Scientist: What surface does this nanobody cover on its target, a DUF7674 domain-containing protein from an unclassified Acinetobacter?

The target sequence is: MINQEIFFDKLFDLVPKLRLFYENEKMEWLPDNPPVTFLMSNLAREILKERFDIDIFSKLFIIIEDGVNSEKIGDAVATGFLESLYFNSNNLEKKMFLSLMGVNSKTYIISLCEFHGISL

The starting binder is: QVQLQESGGGLVQAGGSLTLSCAVSGLTSSNGAVGWFRQAPGKEREFVAAIAWSDGSTYYTDSVKGRFTISRDNAKNTVFLQMNSLKPEDTAVYYCAASDFYFEEFLYRRSLYVYWGQGTQVTVSS

In silico complex, binder last:
């Protein structure tokens, strides 16, 4: 069972640069806390700025699938992280990402594209 | 990608009116927001007004309430800022900004907005 803390720990272990970005985002919002869905969306956008190989993205999508399946954080991972990662990516990245997605991640993206009339 | 392009800035005398436009393309989130910020020389960028992308609800900073109106033309994906009763203190570069998220309590936070236009200068002479 994955919660918010475990999800972020796994993410930062895979992509250590994101920890500093995450801490800076939280500091920018003080004394408030940024909404978790917003944080997840921004972390996904930061990942797209880096040129990672397919091995890193493969491990990332395992983490994403665990997150999507969580009763506690699944909505934030899907609507924040997964959506932002997929829809802000270029066409080549989209094809690779679809091939790496777990079942529930892929079902979510396909359903969302159908709802909005977006071709896969 | 989301793109924002401002237009309509210029020089106007105090008491006058001006309408700014922001062409919005690529914003796919129905739960997003579009806002206007302004930056006077030597000051930080400050919130002016925002409109919720879903239902058109509007929000204003206190100093512009009753003078400025934010609106949206759904047919053209254009957001407008109608500025009336302009004061020299309104002189600034005005920026259009967008967020994928609408959080009412945070609409005035610059950090919520991840997409920005290049800005348009508004100068109000006395």

Colleague: It covers a helical patch bearing target Glu28, Trp29, Thr37, Phe38, Ser41 and Arg45, plus a loop carrying Asp32 and Pro35. Numbering is sequential along each chain, with no antibody scheme, and binder positions 100 to 115 lie in CDR3. All structures and outcomes here are computed predictions, not measurements. Each candidate is compared with the reference, the best design so far.

Scientist: Binder Phe101 rests on target Thr37, Phe38 and Ser41, Phe106 on target Trp29, Asp32 and Pro35, and Ser111 on Trp29 too. True or false: F101M, F106Y and S111K together boost affinity.

Colleague: False; predicted affinity goes down. The binder has no reliable placement, so contacts cannot show which swap is responsible.

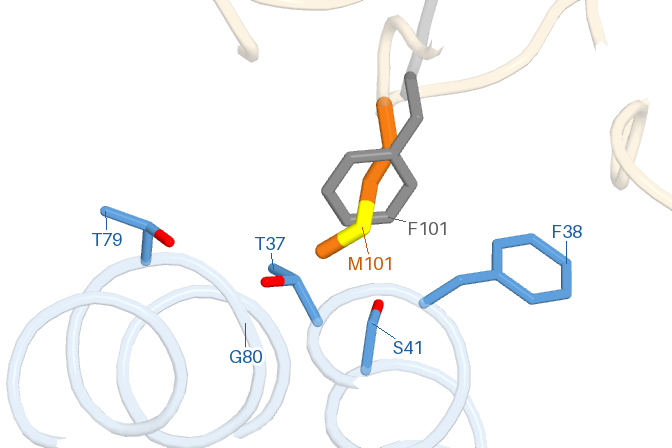
F101M is shown by target Thr37, Phe38 and Ser41, with the old side chain gray, the new orange and target residues blue. These views use one predicted model apiece and draw its polar contacts as dashes; the description keeps to bonds found in a majority of the models.

Scientist: F101Q and S111R replace the ring on target Thr37, Phe38 and Ser41 and the serine on target Trp29. Does this candidate bind less or more avidly?

Colleague: About equally, by prediction, so the reference stays. Gln101 touches only Thr37, while Arg111 forms a salt bridge with target Glu25 and lies against Glu28 and Trp29. New hydrogen bonds join binder Thr28's backbone to target His116, and binder Tyr115 to target Asn88. These gains may offset the missing ring.

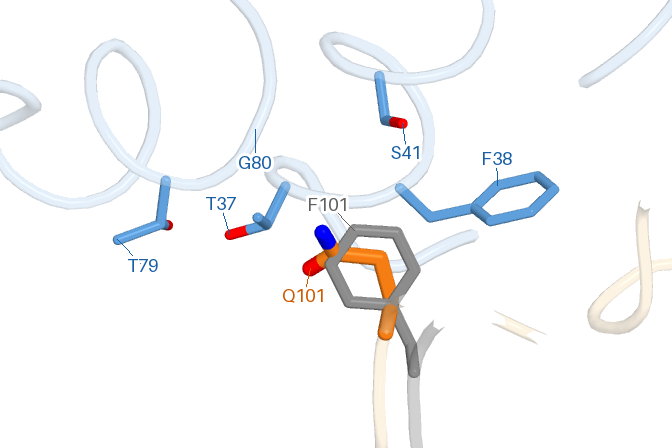
F101Q is shown by target Thr37, Phe38 and Ser41.

Scientist: Binder Arg109 hydrogen-bonds to the target backbone at Glu28 and Trp29, lies against Trp29 and pairs with Asp32. If we make R109T, and replace two contact rings through F101I and F106G, do we lose affinity?

Colleague: Yes, predicted affinity falls sharply, and no dependable pose emerges. Removing two rings and a charge probably strips away too much interface.

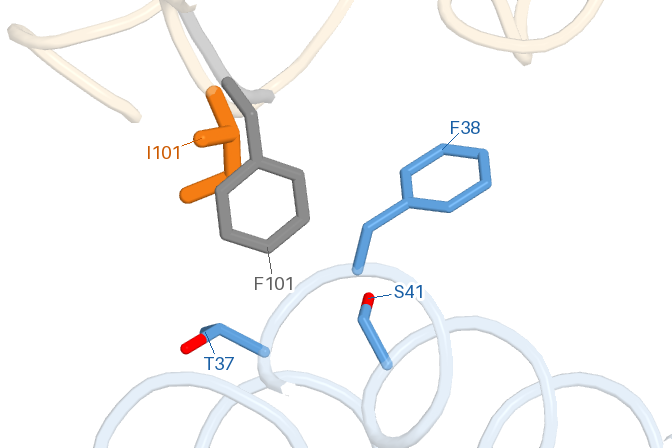
F101I is overlaid on the earlier pose, by target Thr37, Phe38 and Ser41.

Scientist: Phe106 and Ser111 share target Trp29, while Tyr115 only grazes target Arg45 and Asn88. Should F106L, S111W and Y115L keep, gain or lose binding?

Colleague: They are expected to lose much of it. The placement is uncertain, though lost aromatic contact or crowding by tryptophan could contribute.

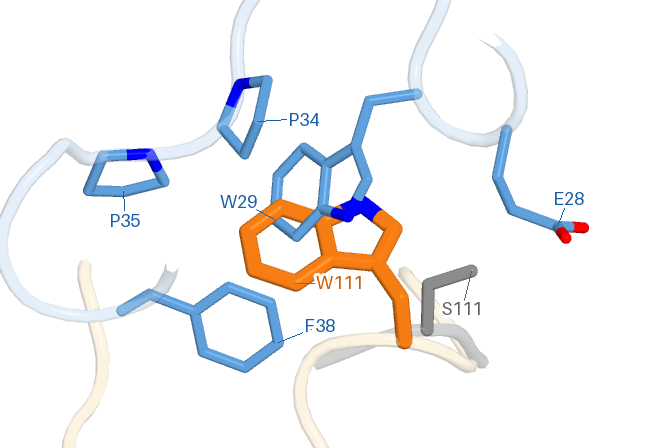
S111W is overlaid on the earlier pose, near target Glu28, Trp29 and Phe38.

Scientist: Phe103 sits on target Pro35, which Phe106 also touches, and Phe101 covers target Phe38. Do F101L, F103I and F106N weaken or strengthen the association?

Colleague: They weaken it greatly in the prediction, leaving no trustworthy pose. Three smaller side chains may fail to cover what the rings do.

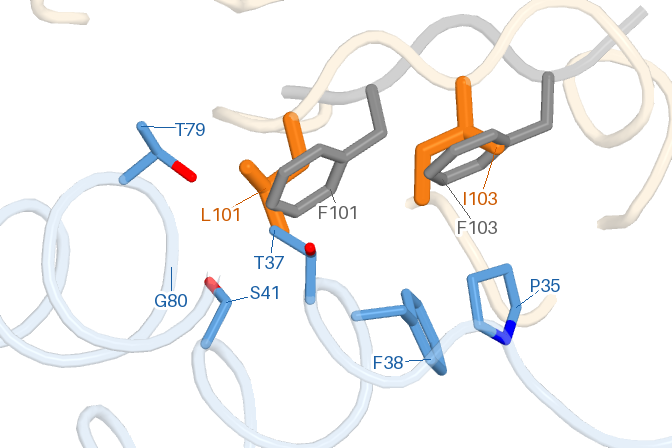
F101L and F103I appear with target Pro35, Thr37, Phe38 and Ser41.

Scientist: F101Y alone adds a hydroxyl to the ring against target Thr37, Phe38 and Ser41. Is binding up, down or flat?

Colleague: Predicted binding is far down, with no settled placement. The hydroxyl may find no room or partner, and a rigid ring cannot bend away as glutamine might.

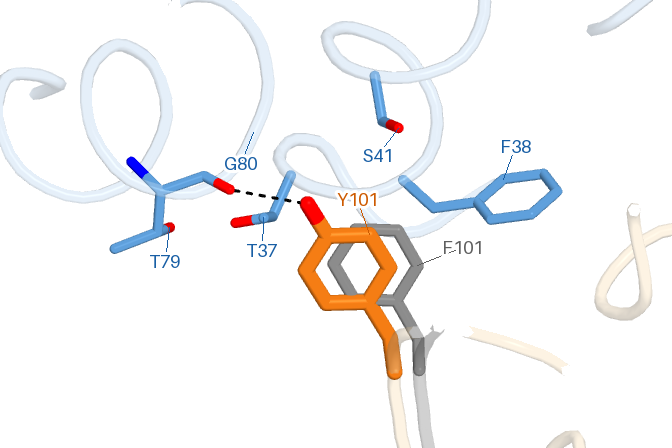
F101Y is shown by target Thr37, Phe38 and Ser41.

Scientist: True or false: F103L, replacing the ring on target Pro35, boosts affinity.

Colleague: False; computed affinity stays about level, and the reference stands. Leu103 still meets Pro35, suggesting that an aliphatic side chain can serve here. Tyr115 gains a hydrogen bond to target Asn88, while Phe106 leaves Pro35 and binder Asp100 loses its salt bridge to target Arg45.

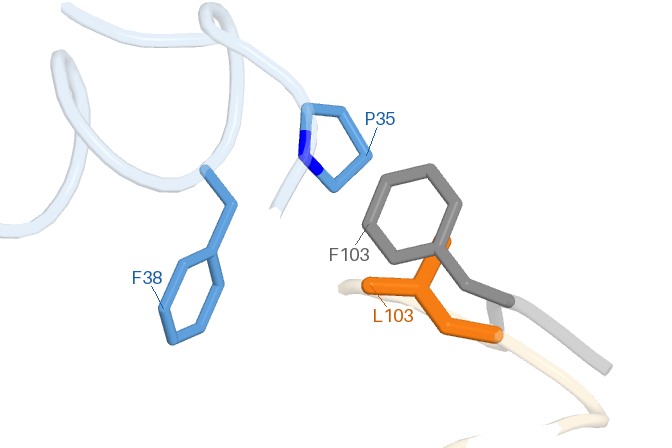
F103L appears with target Pro35 and Phe38.

Scientist: Tyr102 has no lasting target contact, and Phe103 touches target Pro35. With Y102F and F103Y, does the candidate bind less or more avidly?

Colleague: More avidly, by prediction, and both swaps enter the reference. Phe102 still has no steady partner, Tyr103 stays on Pro35, and Asp100 loses its bridge to target Arg45. These contacts do not explain the gain, and neither swap can take sole credit.

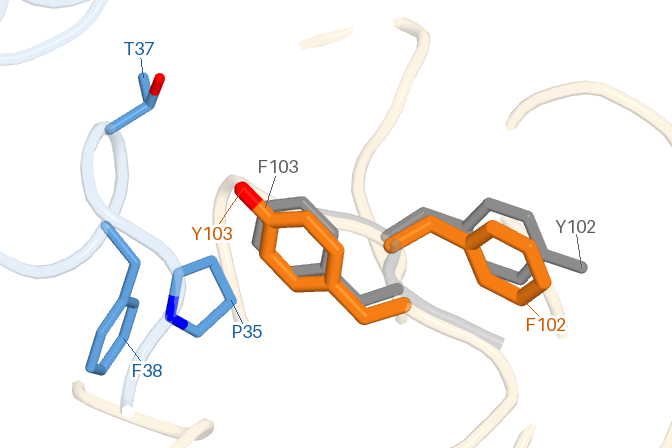
F103Y and Y102F appear with target Pro35, Thr37 and Phe38.

Scientist: If we make F101A, removing the ring from target Thr37, Phe38 and Ser41, do we lose affinity?

Colleague: Yes, modelled affinity falls steeply, and the binder cannot be placed reliably. A methyl group probably leaves that patch uncovered, with no second swap to compensate.

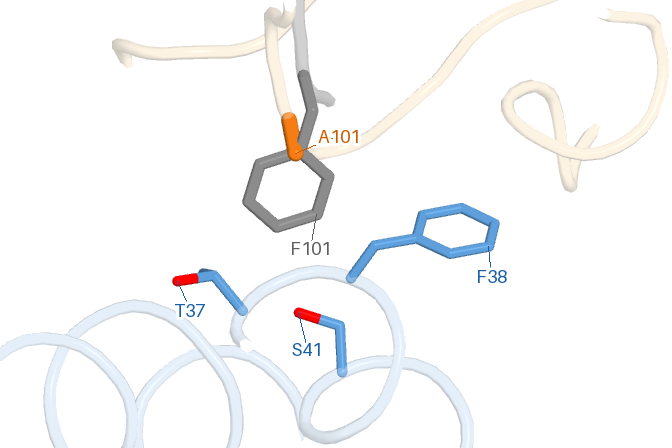
F101A is shown by target Thr37, Phe38 and Ser41.

Scientist: Tyr103 and Phe106 share target Pro35, and Ser111 touches target Trp29. Are Y103L, F106L and S111R expected to keep, gain or lose binding?

Colleague: To lose it heavily, with no convincing pose predicted. Leu103 and Arg111 each appear in an earlier candidate that holds level, so suspicion falls on F106L, although the backgrounds differ.

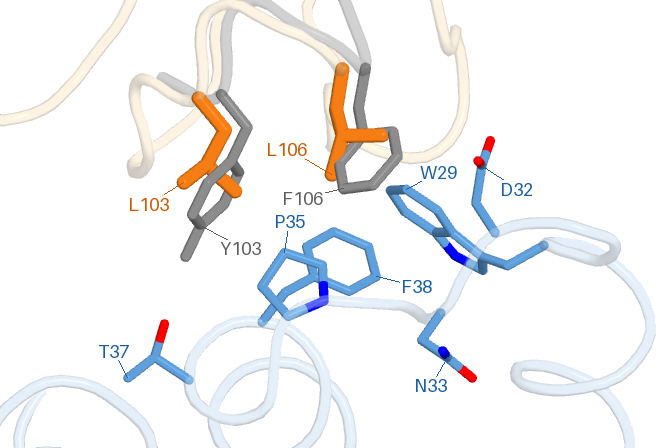
F106L and Y103L appear with target Trp29, Asp32, Pro35 and Phe38.

Scientist: Arg109 holds target Asp32 and the nearby backbone, and shares target Trp29 with Ser111. Do R109W and S111T weaken or strengthen the association?

Colleague: They greatly weaken the predicted association, and no clear pose remains. Tryptophan cannot reproduce arginine's charge or its several hydrogen bonds, a plausible cause, though threonine may contribute.

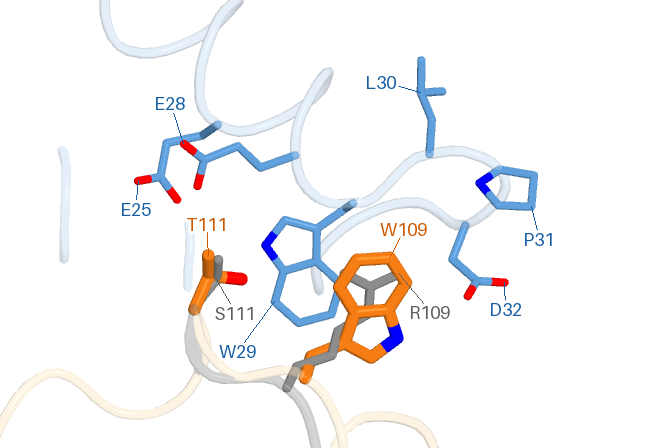
R109W and S111T appear with target Glu28, Trp29 and Asp32.

Scientist: Up, down or flat: binding after S111P, which replaces the serine on target Trp29?

Colleague: Up, in the prediction, so Pro111 joins the reference. It touches target Glu28 as well as Trp29, and binder Val114 regains its starting contact with target Phe38. Proline offers a nonpolar ring and restricts the backbone, which may steady CDR3 in a suitable shape.

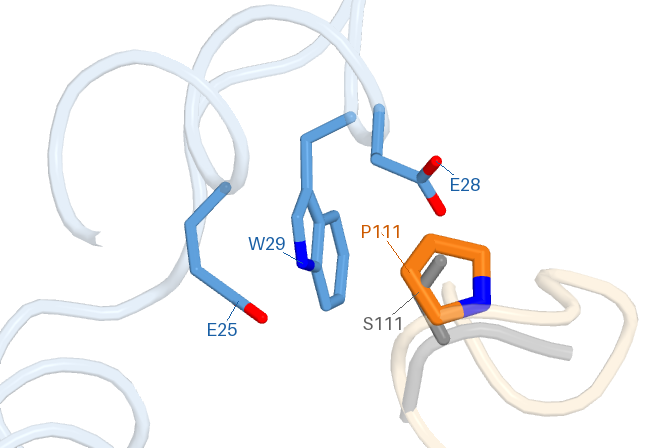
S111P is shown by target Glu25, Glu28 and Trp29.

Scientist: Arg109 now also bonds to the backbone of target Leu30, and Leu112 lies against target Trp29 and Phe38. If we make R109K and L112D, do we lose affinity?

Colleague: Yes, computed affinity drops a long way, without a reliable pose. Lysine keeps the charge but spans fewer hydrogen-bond partners, while aspartate would put a negative charge against two aromatic rings. Either could be costly.

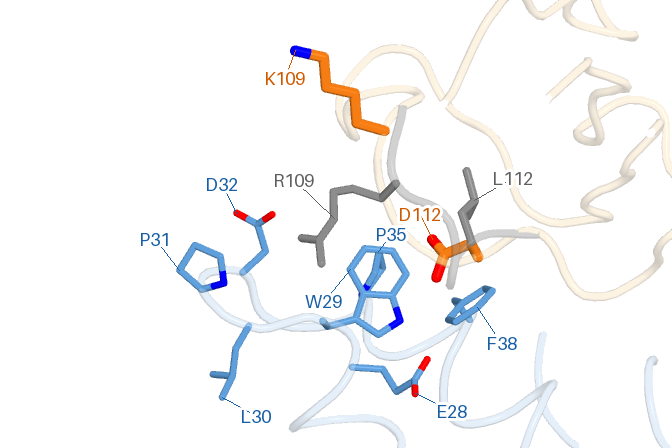
R109K and L112D are overlaid on the earlier pose, near target Trp29, Asp32 and Phe38.

Scientist: Phe106 covers target Trp29, Asp32 and Pro35, and Pro111 meets target Glu28 and Trp29. Should F106E with P111G keep, gain or lose binding?

Colleague: A large loss is expected, and the placement is unresolved. Glutamate may be repelled by Asp32, and glycine may loosen the binder's loop.

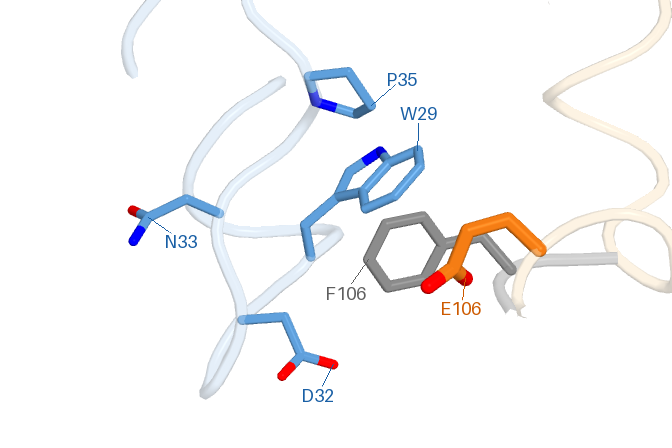
F106E is shown by target Trp29, Asp32 and Pro35.

Scientist: Does R109Y alone, replacing the arginine that holds target Asp32 and the backbone from Glu28 to Leu30, weaken or strengthen the association?

Colleague: It weakens it severely, as modelled. Tyr109 still lies against target Trp29, but the salt bridge and backbone bonds vanish, and Pro111 loses target Glu28. Packing alone seems unable to replace arginine's polar network.

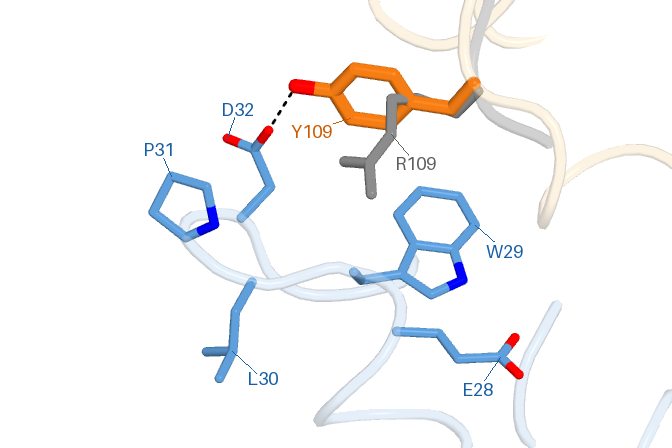
R109Y appears with target Glu28, Trp29, Leu30 and Asp32.

Scientist: R109V changes that same arginine, and P111Q changes the proline on target Glu28 and Trp29. Is binding up, down or flat?

Colleague: Far down, by prediction. Val109 keeps only Trp29. Gln111 touches both of proline's partners and hydrogen-bonds to Glu28's backbone, while binder Tyr108 gains a hydrogen bond to target Asp32. Apparently these bonds cannot repay what the two swaps remove.

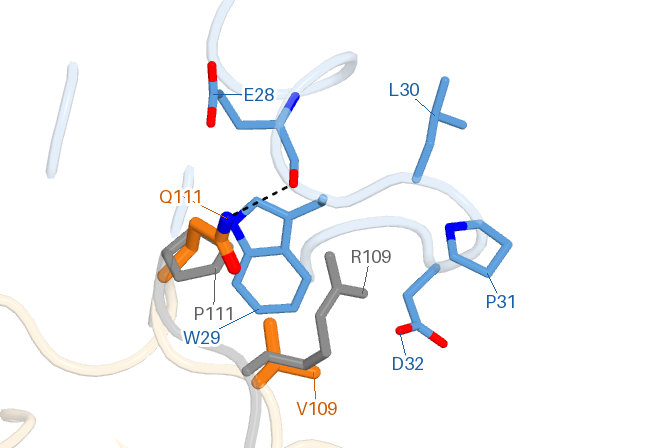
R109V and P111Q appear with target Glu28, Trp29 and Asp32.

Scientist: True or false: Y103K and F106L, replacing both rings on target Pro35, boost affinity.

Colleague: False; predicted affinity goes far down, with no dependable placement. Every candidate carrying Leu106 fares poorly, which suggests that a broad ring suits this spot, though lysine may also sit badly against nonpolar Pro35.

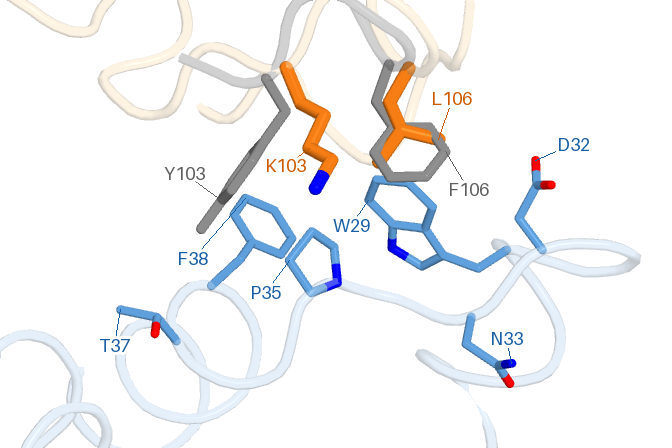
F106L and Y103K appear with target Trp29, Asp32, Pro35 and Phe38.

Scientist: Binder Ala52, in CDR2, has no steady target contact, Tyr108 just brushes target Asp32, and Val114 rests on target Phe38 and Arg45. With A52R, Y108H and V114L, is binding less or more avid?

Colleague: More avid, by prediction, making this the reference. Neither Arg52 nor His108 holds a lasting contact, and Leu114 keeps valine's partners. The larger leucine may fill that space better, but the contacts do not settle which swap helps.

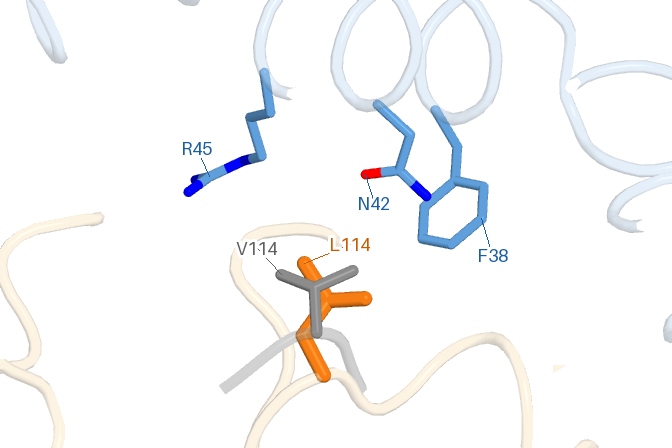
V114L is shown by target Phe38, Asn42 and Arg45.

Scientist: Which design is best overall?

Colleague: That one, carrying A52R, Y102F, F103Y, Y108H, S111P and V114L. Its predicted binding is far better than the starting binder's. The interface is modelled with moderate confidence and again includes the salt bridge from binder Asp100 to target Arg45.

Its sequence is: QVQLQESGGGLVQAGGSLTLSCAVSGLTSSNGAVGWFRQAPGKEREFVAAIRWSDGSTYYTDSVKGRFTISRDNAKNTVFLQMNSLKPEDTAVYYCAASDFFYEEFLHRRPLYLYWGQGTQVTVSS

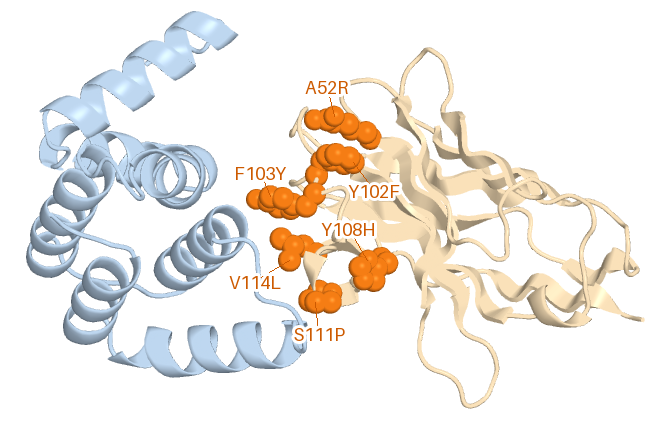
The whole final complex shows the target in pale blue, the binder in pale orange and side chains changed from the start as orange spheres.

Scientist: What does this target want from a binder?

Colleague: The predictions favor a CDR3 that combines a polar anchor with broad nonpolar packing. The anchor is Arg109, which pairs with target Asp32 and bonds to the backbone from Glu28 to Leu30. For packing, they favor phenylalanine at 101 against target Thr37, Phe38 and Ser41. Phe106 over target Trp29 and Pro35, and Leu112 on target Trp29 and Phe38, also look worth keeping, though neither is changed alone.

Proline is favored at 111, beside target Glu28 and Trp29. Position 103 accepts phenylalanine, leucine or tyrosine on target Pro35, and 114 accepts valine or leucine on target Phe38 and Arg45. The Asp100 salt bridge appears dispensable. The predictions argue against replacing Arg109, putting alanine or tyrosine at 101, or removing several rings together, and more tentatively against acidic side chains at 106 or 112.